# A nanobody at the surface of a PqqD family protein

The target, a PqqD family protein from an Omnitrophica bacterium: MDKLKIIYARSHDLVEREIEGELIIVPLTSGIGDLEDELFSLNEIGRDVWARIDGKRRVSQIVEELKEIYQVERRKITTDVLGFLAELAKRKLIVEESPCQVT

The starting binder, a nanobody of 114 residues: QVQLVESGGGLVQAEGSLRLSCLVSGDGVTLDYIGWYRQAPGKQREFVARIFKNFMKIYADSVRGRFTISKDNSKKTLYLQMGSLQPEDTAVYYCRLEQGEVYWGQGTQVTVSS

A model of the two together, with the target as the first chain:
């Protein structure tokens, strides 16, 4: 149970649009989002996390990069990022990458 | 004890604006997971908008672009700025805080006349 080692990727079933410094995320399919027809507006910190959900970075790498940017206590930024990612995953806006698959 | 008190409701003409407030009181409260719901007569209570920490705001599609949620942590107050109001926005609006338990306010009536 080491959530810091998880690698997430953004869902492809959504549209992003930046309006006045906020990132608006609109799910394209039913069942994405907690309630039907929800829209999400990410602020500066949320956008910085979102941009790093790239299918390559571990959560620990995201936390380290944000800690350098926002000068926040490591325990607090770790807890906040984990909570945010869990919320996005619950709404299926992000998905866990599978471990390496060998055919 | 955590208490939520809504205010700012009233009667307004279509295309008008209102600003709702929700004052949160109680020791150790934070406005990390707080939002607005509404219930029109004869309908289920429905989600309007919610704040998730300092990361994002979530809106029901029916209010996006017309309503703006915000907060003032120093005043422990949540706001809902409602613009371009329509008769279908008529409802009792409730403040909801999640912090271990879920807390609801008493609601404030918003009536939009044509």

Residues are numbered sequentially along each chain, without an antibody numbering scheme. The site on the target comprises a strand from D37 to L42, the neighboring strand residue V26, the loop residue N43, and a helical surface that includes I45, G46 and a stretch from T79 to R91. It offers backbone groups for hydrogen bonding, nonpolar side chains such as L42, F84 and L88, and charges at D80, E87 and R91. The nanobody meets it mainly through CDR2, with some help from the framework.

All structures and outcomes here come from computer prediction, and none is measured in a laboratory. Each variant is made from, and compared with, the best design so far, called the template.

1. The binder changes from F to L at position 55, in CDR2. F55 forms a backbone hydrogen bond with the target's N43 and rests its ring against I45, G46, V49, D80 and F84. The change is predicted to impair binding, and the template stays. The variant has no reliable placement on the target, so its contacts cannot be read. Leucine is also nonpolar, which suggests that this property alone is insufficient here and that shape matters too.

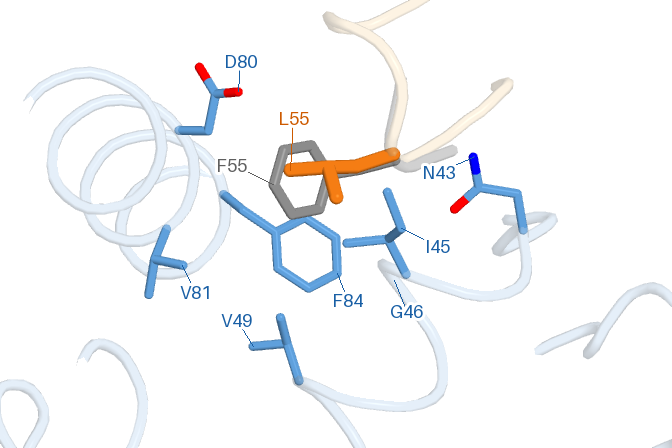
F to L at position 55 near the target's N43, I45, D80 and F84, with the old side chain gray, the new one orange and target residues blue. In every panel, a dashed line is a polar contact in that particular model; the text follows the consensus of the predictions, so the two can differ.

2. This variant carries K to Y at position 53, where the CDR2 lysine forms a salt bridge with the target's D80. It comes out behind in the prediction and is set aside. Its binding geometry is uncertain, but a neutral aromatic ring cannot supply the positive charge that complements an aspartate, and loss of that pairing is a likely cost.

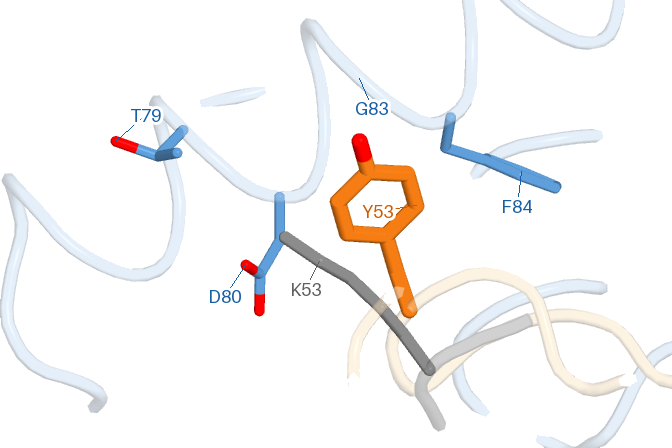
K to Y at position 53, with the target's T79, D80, G83 and F84.

3. Two CDR2 changes come together, F to V at position 52 and N to E at position 54. F52 lies against the target's G83, F84 and E87, while N54 makes a hydrogen bond to N43 that involves the backbone. The pair is predicted to improve binding, and this variant becomes the template. V52 still reaches F84 and E87 but leaves G83, and E54 keeps the bond to N43. Elsewhere, the binder's Y33 now meets E87, K53 settles against D80 and M56 reaches F40, while F55 loses V49. A smaller residue at 52 may let the loop seat more closely, although the two changes cannot be credited separately.

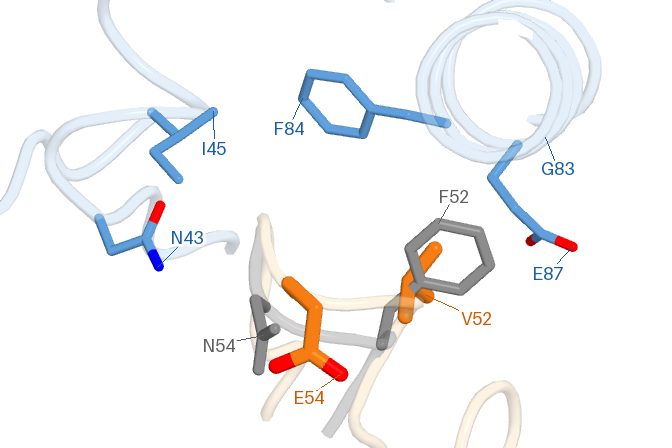
F to V at position 52 and N to E at position 54, with the target's N43, I45, G83, F84 and E87.

4. In CDR1, the change is T to S at position 30. The threonine has no persistent contact with the target. Predicted binding is essentially unchanged, and the template is retained. Serine makes no lasting contact either, so the missing methyl group probably lies too far from the interface to matter.

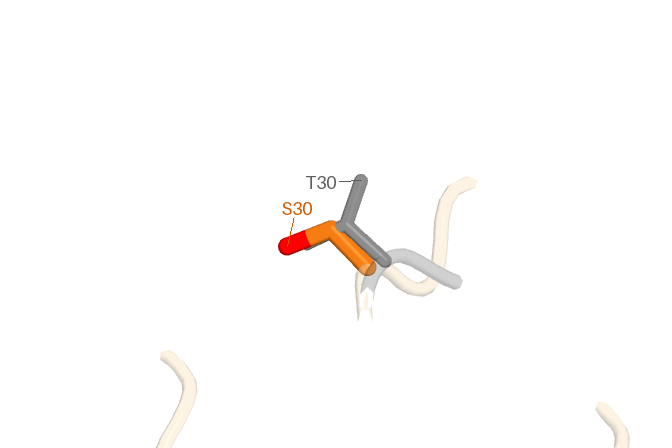
T to S at position 30, with no target residue near enough to be drawn.

5. The variant combines M to K at position 56 with Y to F at position 59, both in CDR2. M56 sits among the target's F40, L42, F84 and L88, and Y59 bonds backbone to backbone with L39. The result falls far behind in the prediction, and neither change is kept. No dependable complex emerges. Lysine would bring a charge into nonpolar surroundings, where shedding its water is costly, whereas phenylalanine removes only a hydroxyl group. The lysine is thus the likelier cause, though it is not tested alone.

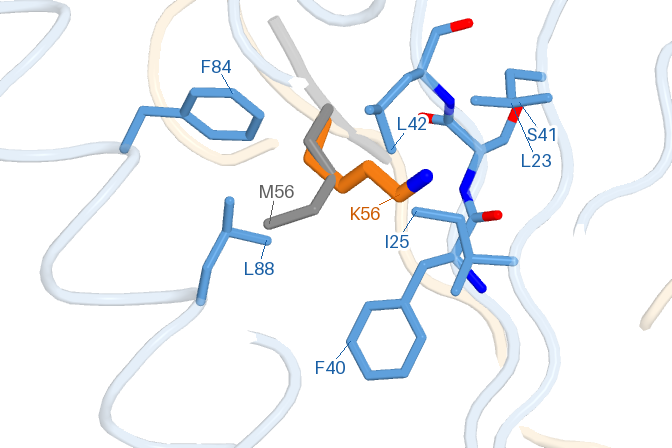
M to K at position 56, overlaid on the template's pose, with the target's F40, L42, F84 and L88.

6. The change is F to G at position 55. In the present template, F55 bonds to the backbone of the target's N43 and contacts I45, G46, D80, V81 and F84. Glycine is predicted to impair binding severely and is discarded. The model finds no convincing arrangement for the two proteins. Removing the side chain would leave the space between I45 and F84 empty, and the added flexibility may also loosen the backbone that pairs with N43.

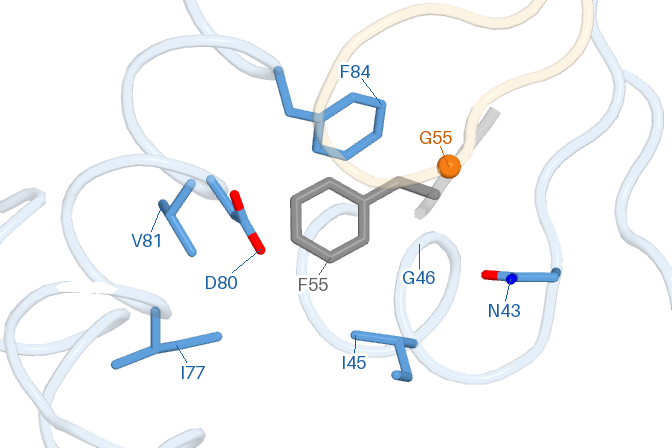
F to G at position 55, overlaid on the template's pose, with the target's N43, I45, D80, V81 and F84.

7. Further along CDR2, the change is I to Y at position 58. The isoleucine lies against E38 and F40 of the target's strand and also reaches R91. This variant comes out far behind in the prediction, so I58 stays. With no trustworthy complex to inspect, one can only infer that the long, rigid tyrosine fits poorly in a space suited to a compact, branched side chain.

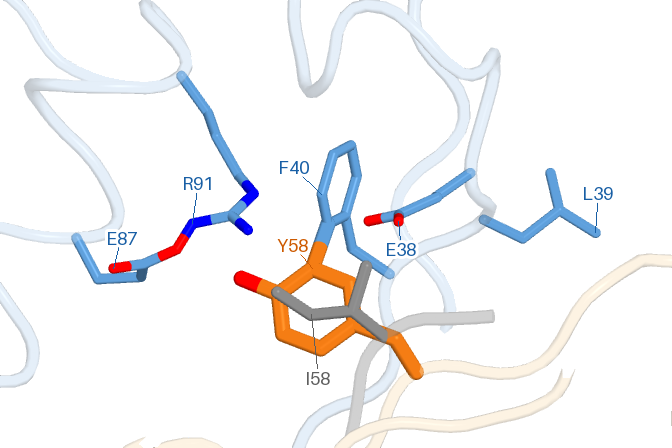
I to Y at position 58, with the target's E38, F40 and R91.

8. Here the binder changes from F to N at position 55, replacing the ring that meets the target's I45, G46, D80, V81 and F84 beside the backbone bond to N43. A large loss of binding is predicted, and the template stands. The variant's location on the target is unresolved. Asparagine is small and polar, so it would probably cover I45 and F84 poorly while leaving its amide short of hydrogen-bond partners.

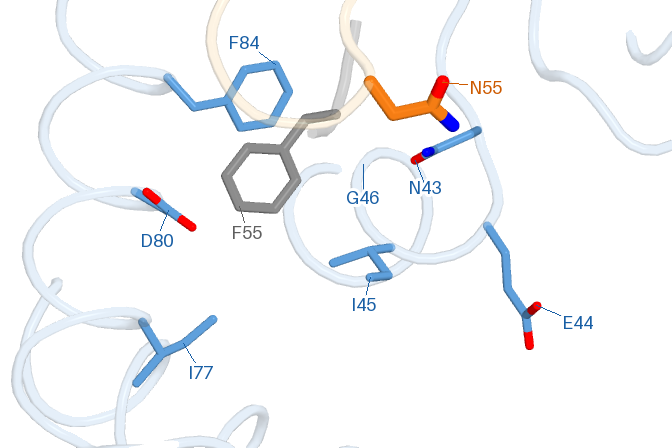
F to N at position 55, overlaid on the template's pose, with the target's N43, I45, G46, D80 and F84.

9. The change is Y to R at position 33, in CDR1, where the tyrosine rests against the target's E87. The variant comes out behind in the prediction and is not adopted. R33 does form a salt bridge with E87, so the contacts alone do not explain the loss. Salt bridges near solvent often yield little net benefit, and this one may be worth less than the ring it replaces.

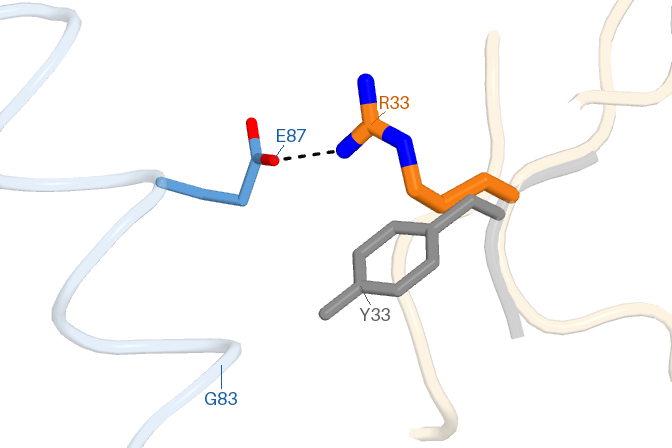
Y to R at position 33, with the target's G83 and E87.

10. This variant carries F to I at position 55. The template's F55 touches the target's I45, G46, D80, V81 and F84, and its backbone pairs with N43. Isoleucine is predicted to improve binding and enters the template. I55 keeps the backbone bond and the contacts with I45, D80 and F84, but gives up G46 and V81, so broader contact cannot explain the gain. Unlike glycine and asparagine, it supplies nonpolar bulk. Unlike leucine, tried on the starting design, it branches at the beta carbon, which may favor an extended backbone and a better local fit.

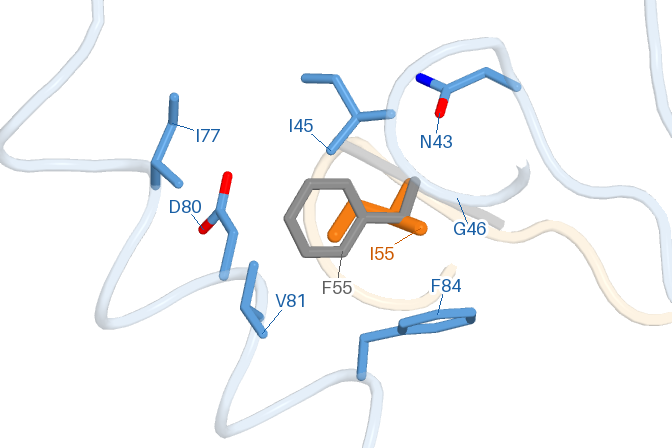
F to I at position 55, with the target's N43, I45, G46, D80, V81 and F84.

11. Next door, the change is E to L at position 54. E54 is linked to the target's N43 by a hydrogen bond involving the backbone. The prediction puts this variant far behind, and E54 remains. L54 makes the same bond, so the contacts leave the loss unexplained. Since asparagine and glutamate both serve in templates, this part of the loop may prefer a polar side chain.

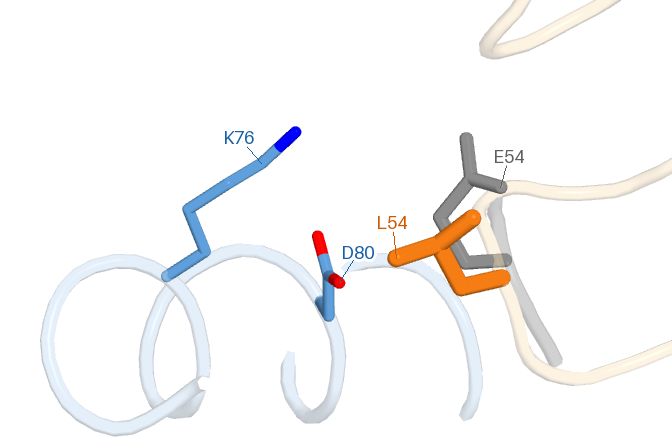
E to L at position 54, with the target's K76 and D80.

12. The binder changes from I to L at position 58, where I58 now contacts the target's E38 and F40. The change is predicted to impair binding greatly and is dropped. The model cannot place this variant with any assurance. Leucine has the same atoms as isoleucine, so excess size, a possible problem with tyrosine, cannot be the whole explanation. Both replacements lack beta branching, which may help this segment keep a strand shape and fit against F40.

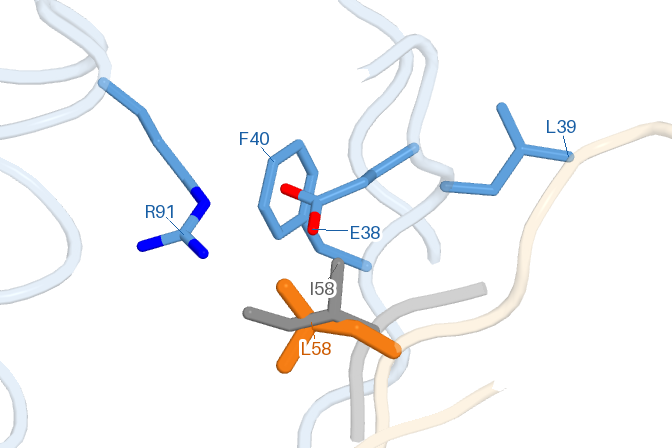
I to L at position 58, with the target's E38, L39, F40 and R91.

13. The changes are K to N at position 57 and Y to H at position 59. The backbones of K57 and Y59 pair with those of the target's S41 and L39, respectively, as in a beta sheet. Together the changes come out far behind in the prediction, and the template is kept. Both hydrogen bonds persist, so the contacts reveal no cause. Asparagine and histidine may support a strand less well than the residues they replace, but their separate effects are unknown.

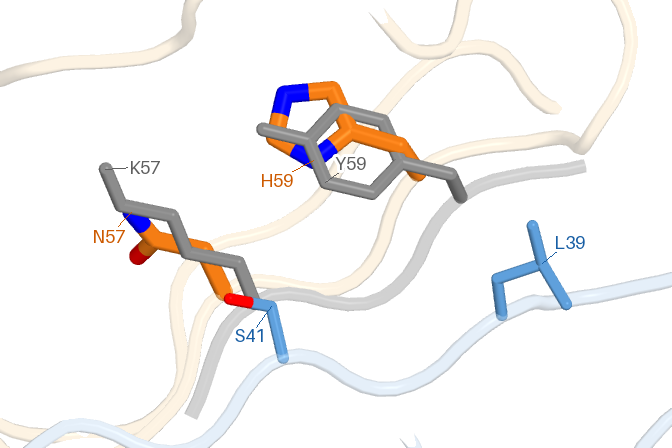
K to N at position 57 and Y to H at position 59, with the target's L39 and S41.

14. This variant joins K to P at position 57 with I to V at position 58. K57 bonds to the backbone of the target's S41, and I58 lies against E38 and F40. Predicted binding is much weaker, and both changes are abandoned. No reliable complex is obtained. Proline lacks a backbone amide hydrogen and bends strands, so it could well disrupt the pairing with S41. Valine keeps the beta branch but loses a carbon, and its share of the loss cannot be judged.

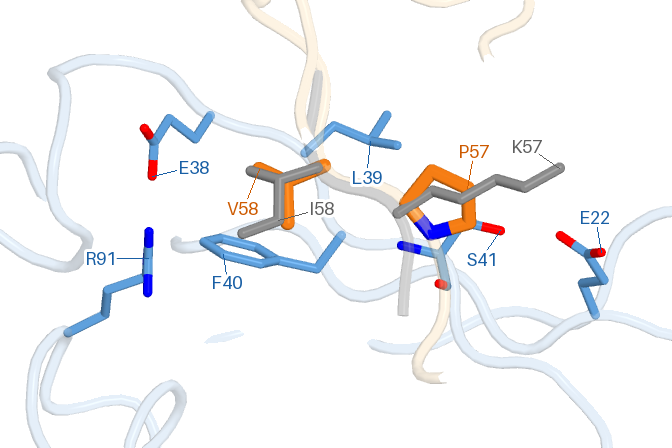
K to P at position 57 and I to V at position 58, overlaid on the template's pose, with the target's E38, F40, S41 and R91.

15. The change is Y to W at position 59, whose backbone bonds to that of the target's L39. The variant comes out about level in the prediction, so the template keeps its tyrosine. W59 preserves the bond and adds a contact with S41. There appears to be room for a larger ring, but little to gain from laying it against a small polar residue.

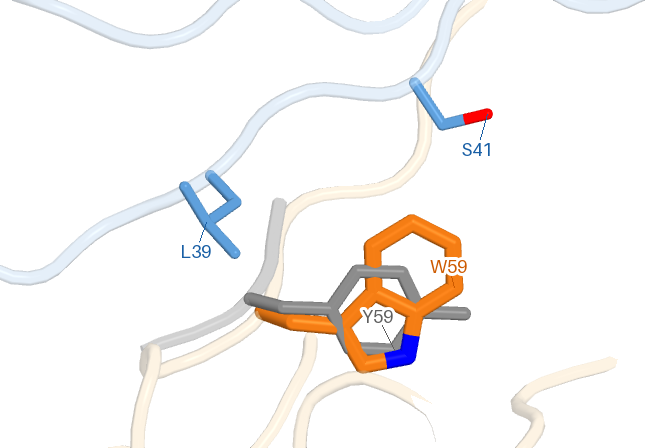
Y to W at position 59, with the target's L39 and S41.

16. At the start of CDR2, the change is R to Q at position 50. R50 holds its positive charge close to that of the target's R91. The change is predicted to improve binding and is carried into the template. Q50 has only marginal contact with R91, so the benefit probably comes from relieving repulsion. Glutamine removes the charge while leaving a polar side chain in place.

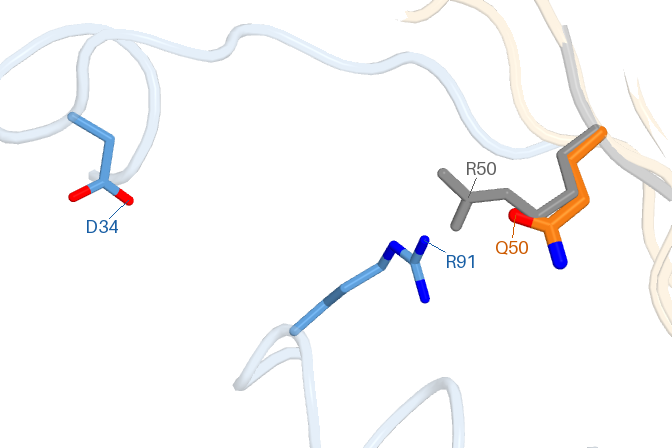
R to Q at position 50, with the target's D34 and R91.

17. The binder changes from V to Y at position 52, where the template's valine touches the target's E87. This variant falls far behind in the prediction, and V52 stays. Y52 contacts G83, F84 and E87 and forms a hydrogen bond to the backbone of F84. At the same time, the binder's K53 no longer lies against D80, I55 loses I45 and M56 loses F40. The ring probably props the loop away from the target, gaining contacts at its neighbors' expense. This agrees with variant 3, in which the K53 and M56 contacts appear as phenylalanine is replaced.

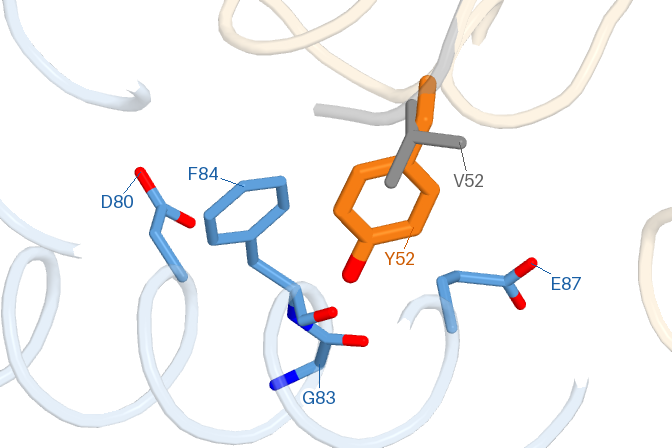
V to Y at position 52, with the target's D80, G83, F84 and E87.

The best design overall is variant 16, which carries R to Q at position 50, F to V at position 52, N to E at position 54 and F to I at position 55. It comes out far ahead of the starting nanobody in the prediction, and its interface is modelled with confidence.

Its sequence: QVQLVESGGGLVQAEGSLRLSCLVSGDGVTLDYIGWYRQAPGKQREFVAQIVKEIMKIYADSVRGRFTISKDNSKKTLYLQMGSLQPEDTAVYYCRLEQGEVYWGQGTQVTVSS

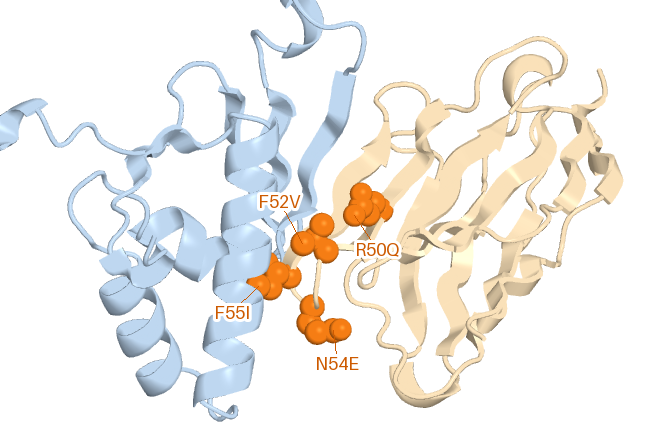
The final complex, with the target pale blue, the binder pale orange and the side chains that differ from the start shown as orange spheres.

Against this target, the predictions favor a CDR2 that runs alongside the exposed strand. The backbones of binder positions 55, 57 and 59 pair with the target's N43, S41 and L39, and the framework continues the interface with D61 at D37, F47 at E38 and R64 at L39. Nonpolar side chains of particular shapes accompany this pairing: isoleucine at 55 against I45 and F84, methionine at 56 among F40, L42, F84 and L88, and isoleucine at 58 against E38 and F40. Around that core, the favored design has a small residue at 52, lysine at 53 for the target's D80, a polar residue at 54, a neutral one at 50 near R91, and tyrosine at 33 against E87. Position 59 accepts tyrosine or tryptophan.

The predictions argue against leucine, glycine or asparagine at 55, leucine at 54, leucine or tyrosine at 58, tyrosine at 52 or 53, and arginine at 33 or 50. A charge at 56, proline or asparagine at 57, and histidine at 59 are also suspect, although each is seen only alongside another change. An added contact or salt bridge is no guarantee of better predicted binding, and it is best judged by what happens to the rest of the loop.